User: How can a nanobody grip a sheet surface that mixes greasy side chains with amides and acids?

Model: It has to cover the nonpolar patches while leaving the polar groups with partners or water. Here that surface belongs to bacterial 5-hydroxyisourate hydrolase. All structures and outcomes come from computational prediction, with no assay behind them.

User: The target is: MAAPPPTISTHVLDLGRGEPATGVPVAIFRLSPAGQPELLGEMTTDPDGRVVDLLGGAELIAGDYQLVFDMAAYADDQGAEPAFFENLALGFRIDDVGRGYHVPLLLSPFGVSSYRGS

The starting nanobody, numbered sequentially, is: EVQLQESGGGLVQAGGSLRLSCAASGRKRRIYLMGWFRQAPGKEREFVAEIALYDGKTYYADSVKGRFTISRDNAKNTVYLQMNSLKPEDTAVYYCAALAFSPDGSYYWGQGTQVTVSS

Co-folded model of the target and the binder:
Amino acid sequence: MAAPPPTISTHVLDLGRGEPATGVPVAIFRLSPAGQPELLGEMTTDPDGRVVDLLGGAELIAGDYQLVFDMAAYADDQGAEPAFFENLALGFRIDDVGRGYHVPLLLSPFGVSSYRGS
Amino acid sequence: EVQLQESGGGLVQAGGSLRLSCAASGRKRRIYLMGWFRQAPGKEREFVAEIALYDGKTYYADSVKGRFTISRDNAKNTVYLQMNSLKPEDTAVYYCAALAFSPDGSYYWGQGTQVTVSS
């Protein structure tokens, strides 16, 4: 069996609640050759707070990517106070398309952390 | 749904300037990008300029870099396109465009405003 194709994934943990952040809207963009952001997908985190394939089955291509997390929508869905961090946009470059990339997000009421977990 | 209202088009001589405005209204969607596309008669709609509302970065087609500037009014979901050093080749209908969460990732479009540059 061939290995699954490389992709981009995320995992959102709500440290303020001690739980995965379910239902967080996540948009992923790549810059076109003309320099315009092109939307590649819009997904929401699953019950474990994950999006396992932000590319939705599309091929991983070298380029400049952006992830945009809609924290305000998440807070509204939870019936919580308005989020201090209304959104988070993460820009990163991928050159090696022979591997996958995992970009998790840790949320606190007044703190946000991300890193490359793979 | 997102509704877009353009204004500011018109007739101008080559070398002149125009400023387009686009106001977004509507109720239920976060807008990620706002910008401008244009369509000359017999041609496909082409990208002109865009601004990402979440971080303020701007993006331009090569044909307009250095001549056109996109900007926004942070308080009102309004974007502006300052068009300087206009050329006859810039003649087109200019459409405001907005990209928000949607089931199929489609842009929302304004009705368009005509820009005509005479030689």

What happens with L to F at position 33 and D to E at position 55?

Model: In CDR1, L33 rests on target F29 and P37, while D55 in CDR2 has no steady contact. The variant is computed to be strongly unfavorable. No reliable pose emerges, so crowding by the ring is only a guess.

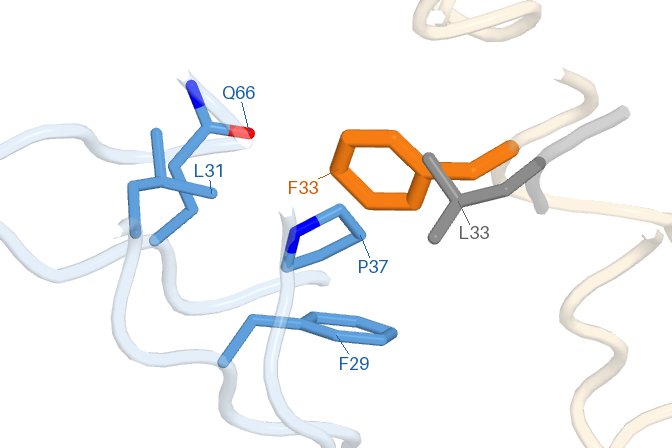
L to F at position 33 near target F29 and P37, with the old side chain gray, the new orange and target residues blue. Dashes in these pictures mark polar contacts in a single prediction; some don't hold up in repeat predictions, and the text doesn't count them.

User: What about R to I at position 30 and Y to L at position 59?

Model: R30 lies against target N87. Y59 covers target L31 and P37 and hydrogen-bonds to Q66. This pair is computed to be very unfavorable, with no dependable pose. Both replacements lack polar groups, which may matter beside target amides.

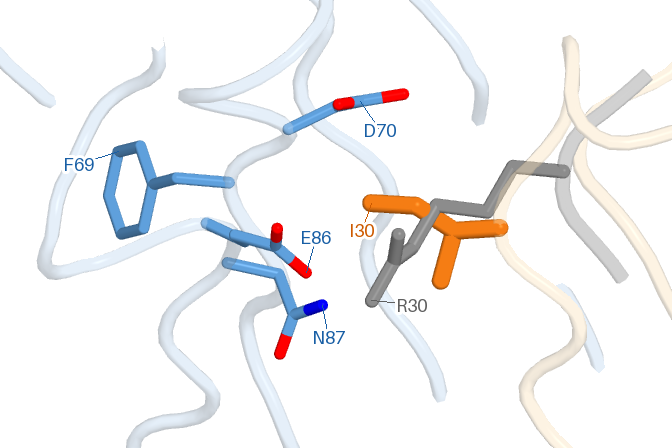
R to I at position 30, near target D70 and N87.

User: And Y to R at position 32, A to Y at position 100 and G to Y at position 105?

Model: Y32 sits on target A27 and F29. In CDR3, A100 grazes target E42 and G105 has no steady partner. The effect is computed to be highly unfavorable, and the pose is uncertain. Charge may suit that nonpolar patch poorly, or the added rings may crowd the loop.

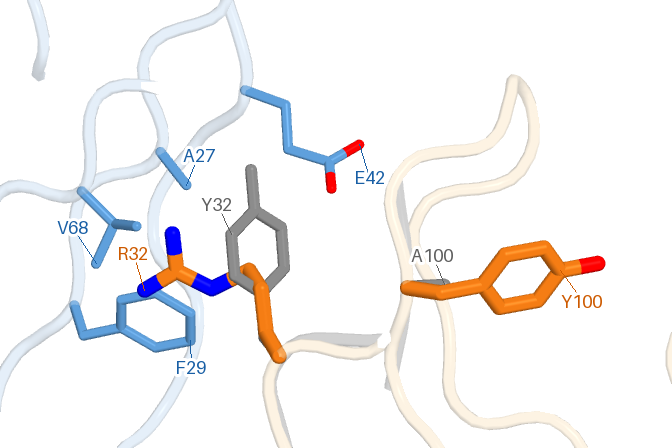
Y to R at position 32 and A to Y at position 100, overlaid on the earlier pose near target A27, F29 and E42.

User: How about F to K at position 101 and S to G at position 102?

Model: F101 leans on target E42 and hydrogen-bonds to it through the backbone, while S102 just brushes it. Together the swaps are computed to be favorable, making this the current lead. K101 grazes target P25 and E42, and G102 grazes E42. The binder's D55 takes over from Y59 in bonding to target Q66, and framework F37 meets target Q36. Lysine may suit the acidic surroundings, or glycine may let the loop settle.

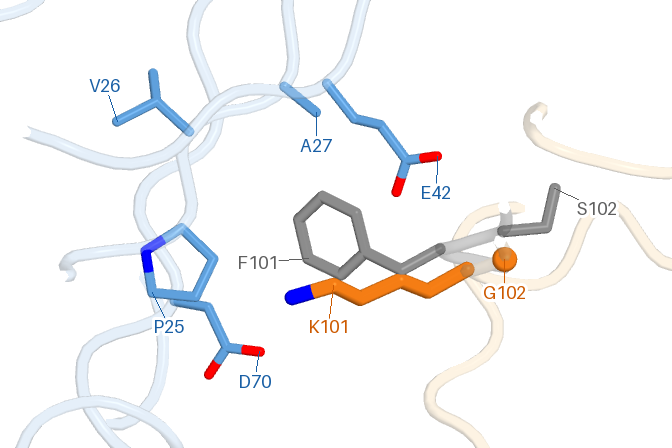
F to K at position 101 and S to G at position 102, near target P25, E42 and D70.

User: From there, L to F at position 33 with G to V at position 105?

Model: L33 now touches target P37, and the G105 backbone bonds to target E42. The combination is computed to be unfavorable. F33 reaches target F29 as well as P37, but V105 has no steady contact and D55 loses target Q66. The lost hydrogen bonds may outweigh the extra packing.

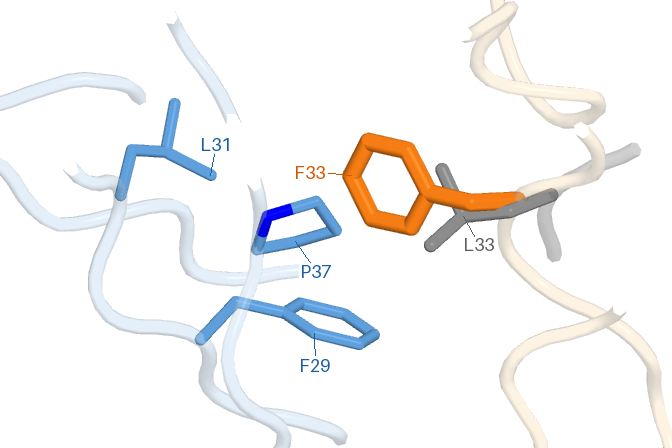
L to F at position 33, beside target F29, L31 and P37.

User: What of L to V at position 33 and Y to S at position 107?

Model: L33 meets target P37, and Y107 hydrogen-bonds to target Q36. This is computed to be unfavorable by a wide margin. The pose shifts, V33 hardly reaches target P37, and S107 loses its partner. Both side chains are probably too short.

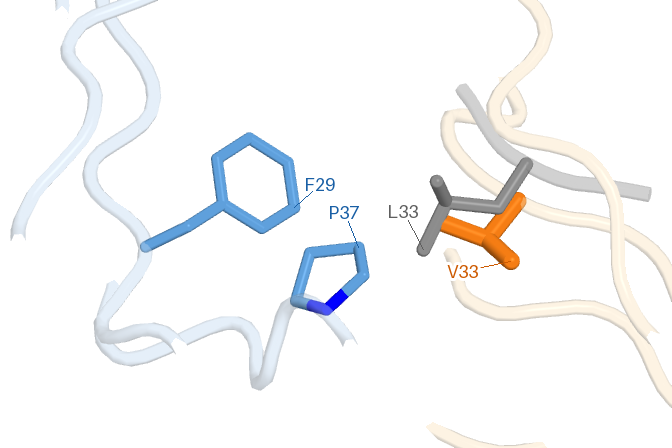
L to V at position 33, near target F29 and P37.

User: Suppose Y to D at position 32, E to G at position 50 and D to G at position 104?

Model: In the current lead, Y32 covers target A27, F29 and E42 and hydrogen-bonds to E42. E50 skims target Q36 and P37, and D104 skims target E42. The trio is computed to be sharply unfavorable, with no trustworthy pose. Aspartate would cover less and might repel target E42.

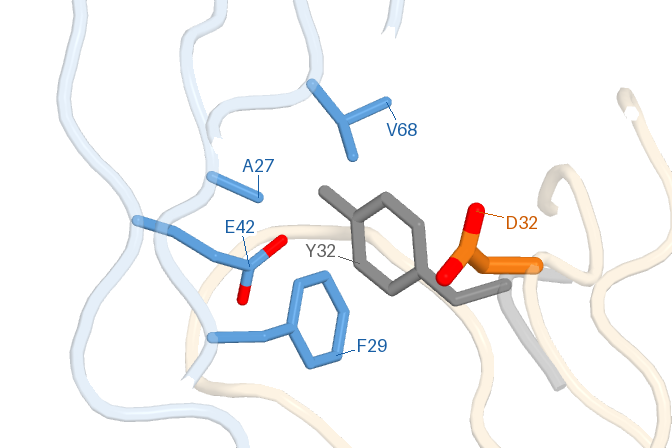
Y to D at position 32, overlaid on the earlier pose near target A27, F29 and E42.

User: And R to S at position 30 with Y to W at position 54?

Model: R30 now forms a salt bridge with target D70. Y54 lies across target Q66, V68, N87 and A89, hydrogen-bonding to Q66. The result is computed to be unfavorable. S30 has no steady contact, W54 gains target F29 but drops N87, and both binder hydrogen bonds to target Q66 vanish. The larger ring apparently cannot repay these polar losses.

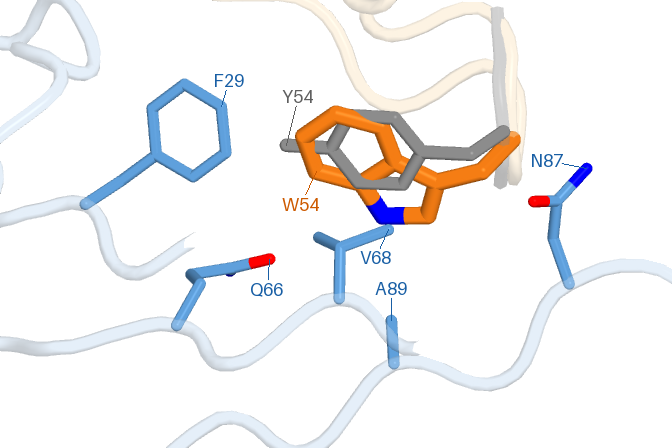
Y to W at position 54, among target F29, Q66, V68, N87 and A89.

User: What about D to L at position 55, Y to S at position 59 and D to V at position 104?

Model: D55 bonds to target Q66, Y59 covers target L31 and P37, and D104 grazes target E42. The change is computed to be heavily unfavorable, and the pose is unresolved. Leucine's side chain cannot hydrogen-bond and serine covers little, so either could contribute.

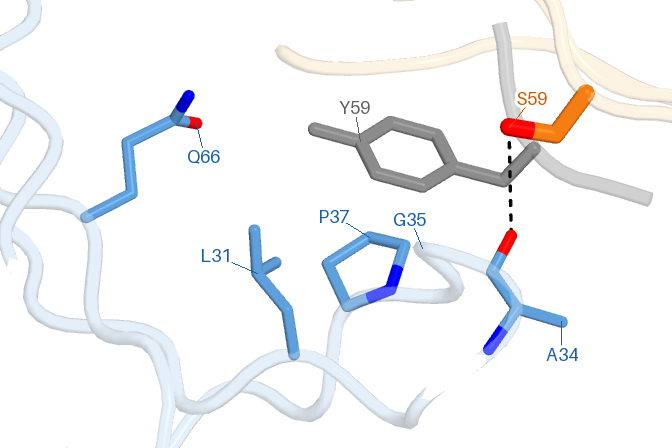
Y to S at position 59, near target L31 and P37.

User: How do G to D at position 56 and D to G at position 104 fare?

Model: G56 has no steady partner, and D104 only brushes target E42. The pair is computed to be about neutral, so the current lead stands. D56 stays uninvolved, while the G104 backbone bonds to target E42. Neither old residue seems essential.

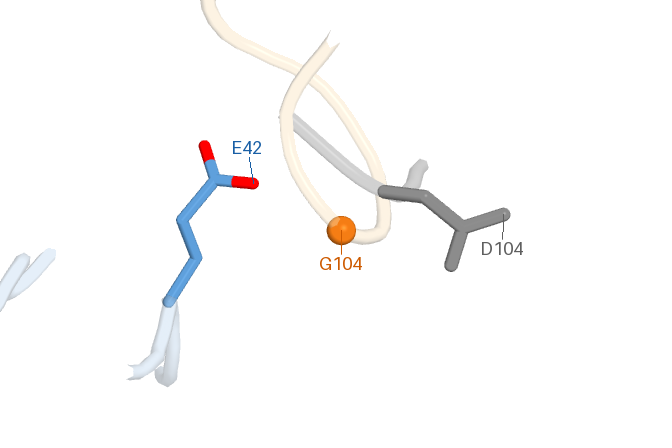
D to G at position 104, beside target E42.

User: And R to A at position 30, Y to T at position 32 and D to Q at position 55?

Model: R30 pairs with target D70, Y32 spans target A27, F29 and E42, and D55 bonds to target Q66. This set is computed to be very unfavorable, leaving no credible pose. Losing a salt bridge and an aromatic face together is a plausible cause.

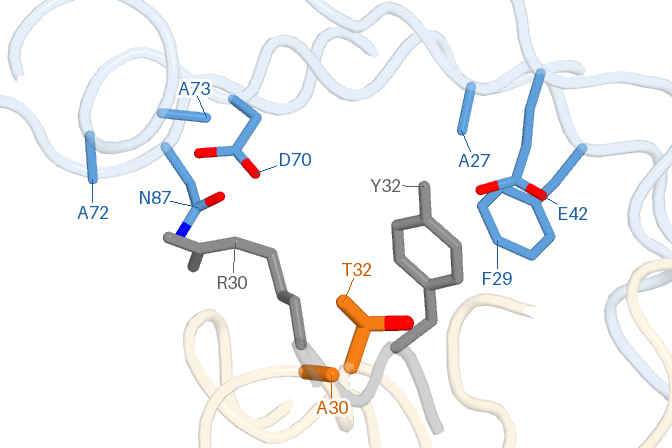
Y to T at position 32 and R to A at position 30, overlaid on the earlier pose near target F29, E42 and D70.

User: What about Y to F at position 54, G to D at position 56 and P to S at position 103?

Model: Y54 bonds to target Q66 and covers Q66, V68, N87 and A89. G56 and P103 make no steady contact. The variant is computed to be favorable and becomes the current lead. F54 gives up the hydrogen bond but keeps the packing and adds target F29, which binder L33 also regains. D56 stays free, and S103 grazes target E42. A less polar ring may sit better here, though no swap can be credited alone.

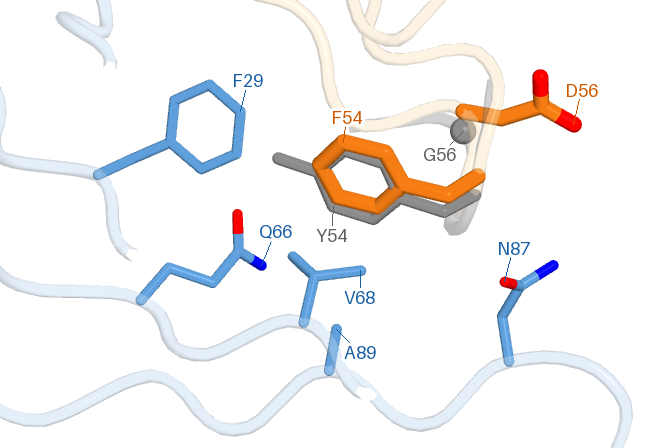
Y to F at position 54 and G to D at position 56, near target F29, Q66, V68 and A89.

User: On that background, L to F at position 33, L to W at position 53 and D to G at position 104?

Model: L33 rests on target F29 and P37, L53 has no steady contact, and D104 skims target E42. The outcome is computed to be strongly unfavorable. F33 adds target L31, W53 finds no partner, and G104 grazes target L39 and E42. Y59 slips off target P37, suggesting that the ring at 33 displaces its neighbors.

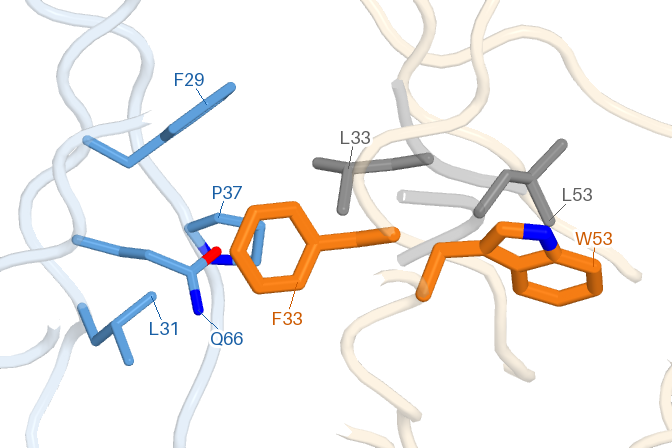
L to F at position 33 and L to W at position 53, near target F29, L31 and P37.

User: And R to F at position 30, D to E at position 55 and Y to E at position 59?

Model: R30 engages target D70 and N87, D55 bonds to target Q66, and Y59 covers target L31 and P37. These swaps are computed to be severely unfavorable, with no convincing pose. Removing a salt bridge and putting charge over a greasy patch could both hurt.

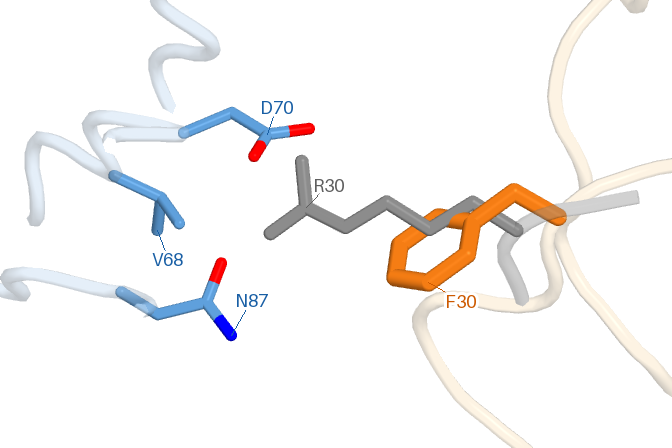
R to F at position 30, overlaid on the earlier pose near target D70 and N87.

User: How about F to I at position 54, D to Q at position 55 and G to M at position 105?

Model: F54 spans target F29, Q66, V68, N87 and A89. D55 bonds to target Q66, and G105 brushes target L39. The variant is computed to be unfavorable. Q55 keeps the bond and adds target A89, and M105 reaches target L39 and L40. However, I54 retains only target V68 and N87, so the missing ring is the likeliest cost.

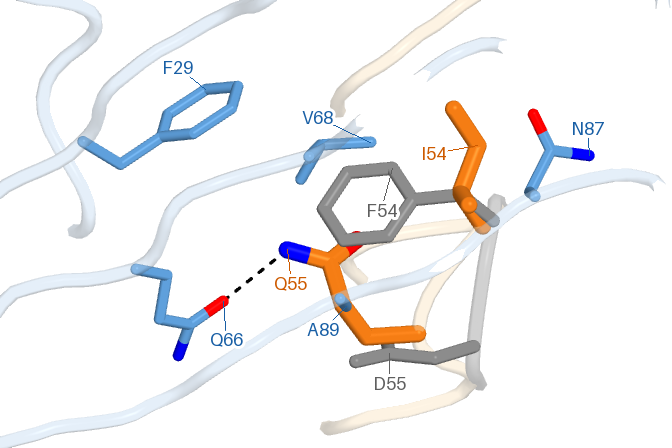
F to I at position 54 and D to Q at position 55, near target Q66, V68 and A89.

User: What of Y to H at position 59, K to F at position 101 and Y to W at position 107?

Model: Y59 covers target L31 and P37, K101 grazes target P25, E42 and D70, and Y107 bonds to target Q36. The net effect is computed to be highly unfavorable. In a shifted pose, H59 bonds to the target backbone from A34 to Q36, F101 lies on target P25, V26 and E42, and W107 has no steady contact. The new contacts apparently cannot replace the tyrosines' hold.

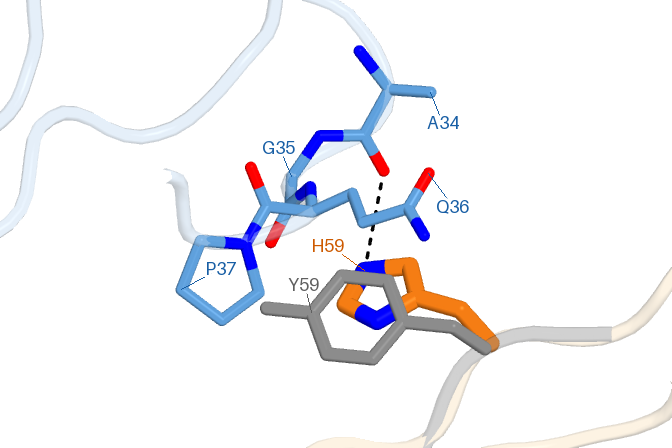
Y to H at position 59, with the old binder overlaid on the new pose near target A34, G35 and Q36.

User: And L to V at position 33, D to Y at position 55 and K to Y at position 101?

Model: L33 sits on target F29 and P37, D55 bonds to target Q66, and K101 skims target P25, E42 and D70. This is computed to be unfavorable to a large degree. The pose moves, and V33 hardly touches target P37. Y55 meets target L31, Q66 and the G35 backbone, and Y101 meets target P25 and E42. Y32 loses target E42, perhaps displaced by the added bulk.

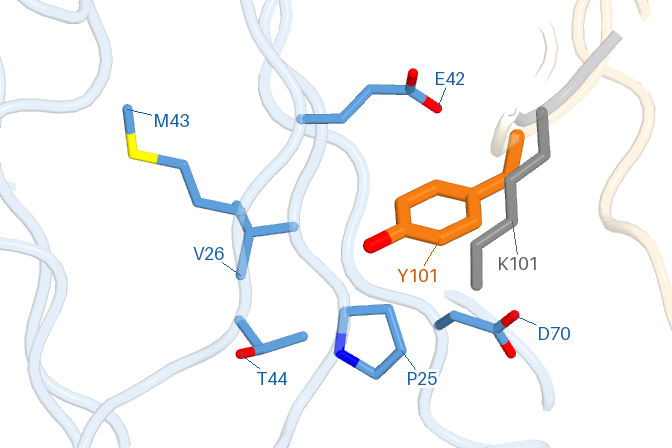
K to Y at position 101, near target P25, E42 and D70.

User: Which design comes out best?

Model: The current lead, carrying F54, D56, K101, G102 and S103. It is computed to be far more favorable than the start, with a confidently predicted interface.

Its sequence is: EVQLQESGGGLVQAGGSLRLSCAASGRKRRIYLMGWFRQAPGKEREFVAEIALFDDKTYYADSVKGRFTISRDNAKNTVYLQMNSLKPEDTAVYYCAALAKGSDGSYYWGQGTQVTVSS

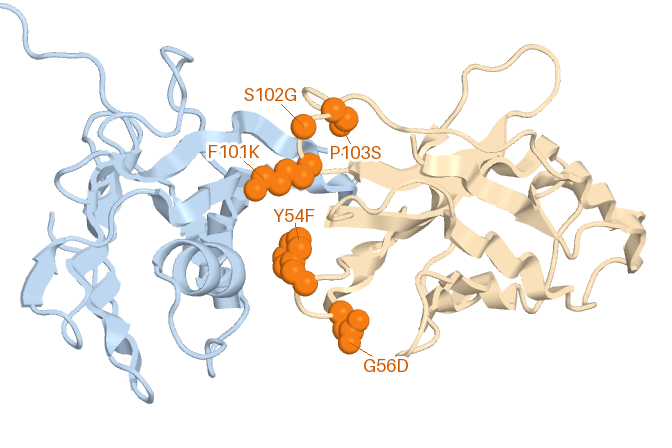
The final complex, with the target pale blue, the binder pale orange and the changed side chains as orange spheres.

User: So what does this target want?

Model: Swaps came in groups, so individual preferences are inferences. The predictions favor a nonpolar center on the binder: F54 over target F29, V68 and A89, a medium-sized L33 on target F29 and P37, and Y59 on target L31 and P37. Framework F37 and F47 rest on target Q36, and L99 on target L39.

Around that center, they favor matched polar partners: R30 for target D70 and N87, Y32 covering target A27 and F29 while bonding to E42, D55 for target Q66, and Y107 for target Q36. Near target E42, they favor K101 with G102, whose backbone bonds to that acid.

They disfavor variants that enlarge or shorten L33, replace R30 or the contacting tyrosines at 32, 59 and 107, or return a ring to 101. Extra contacts tend not to help when they disturb the existing ones.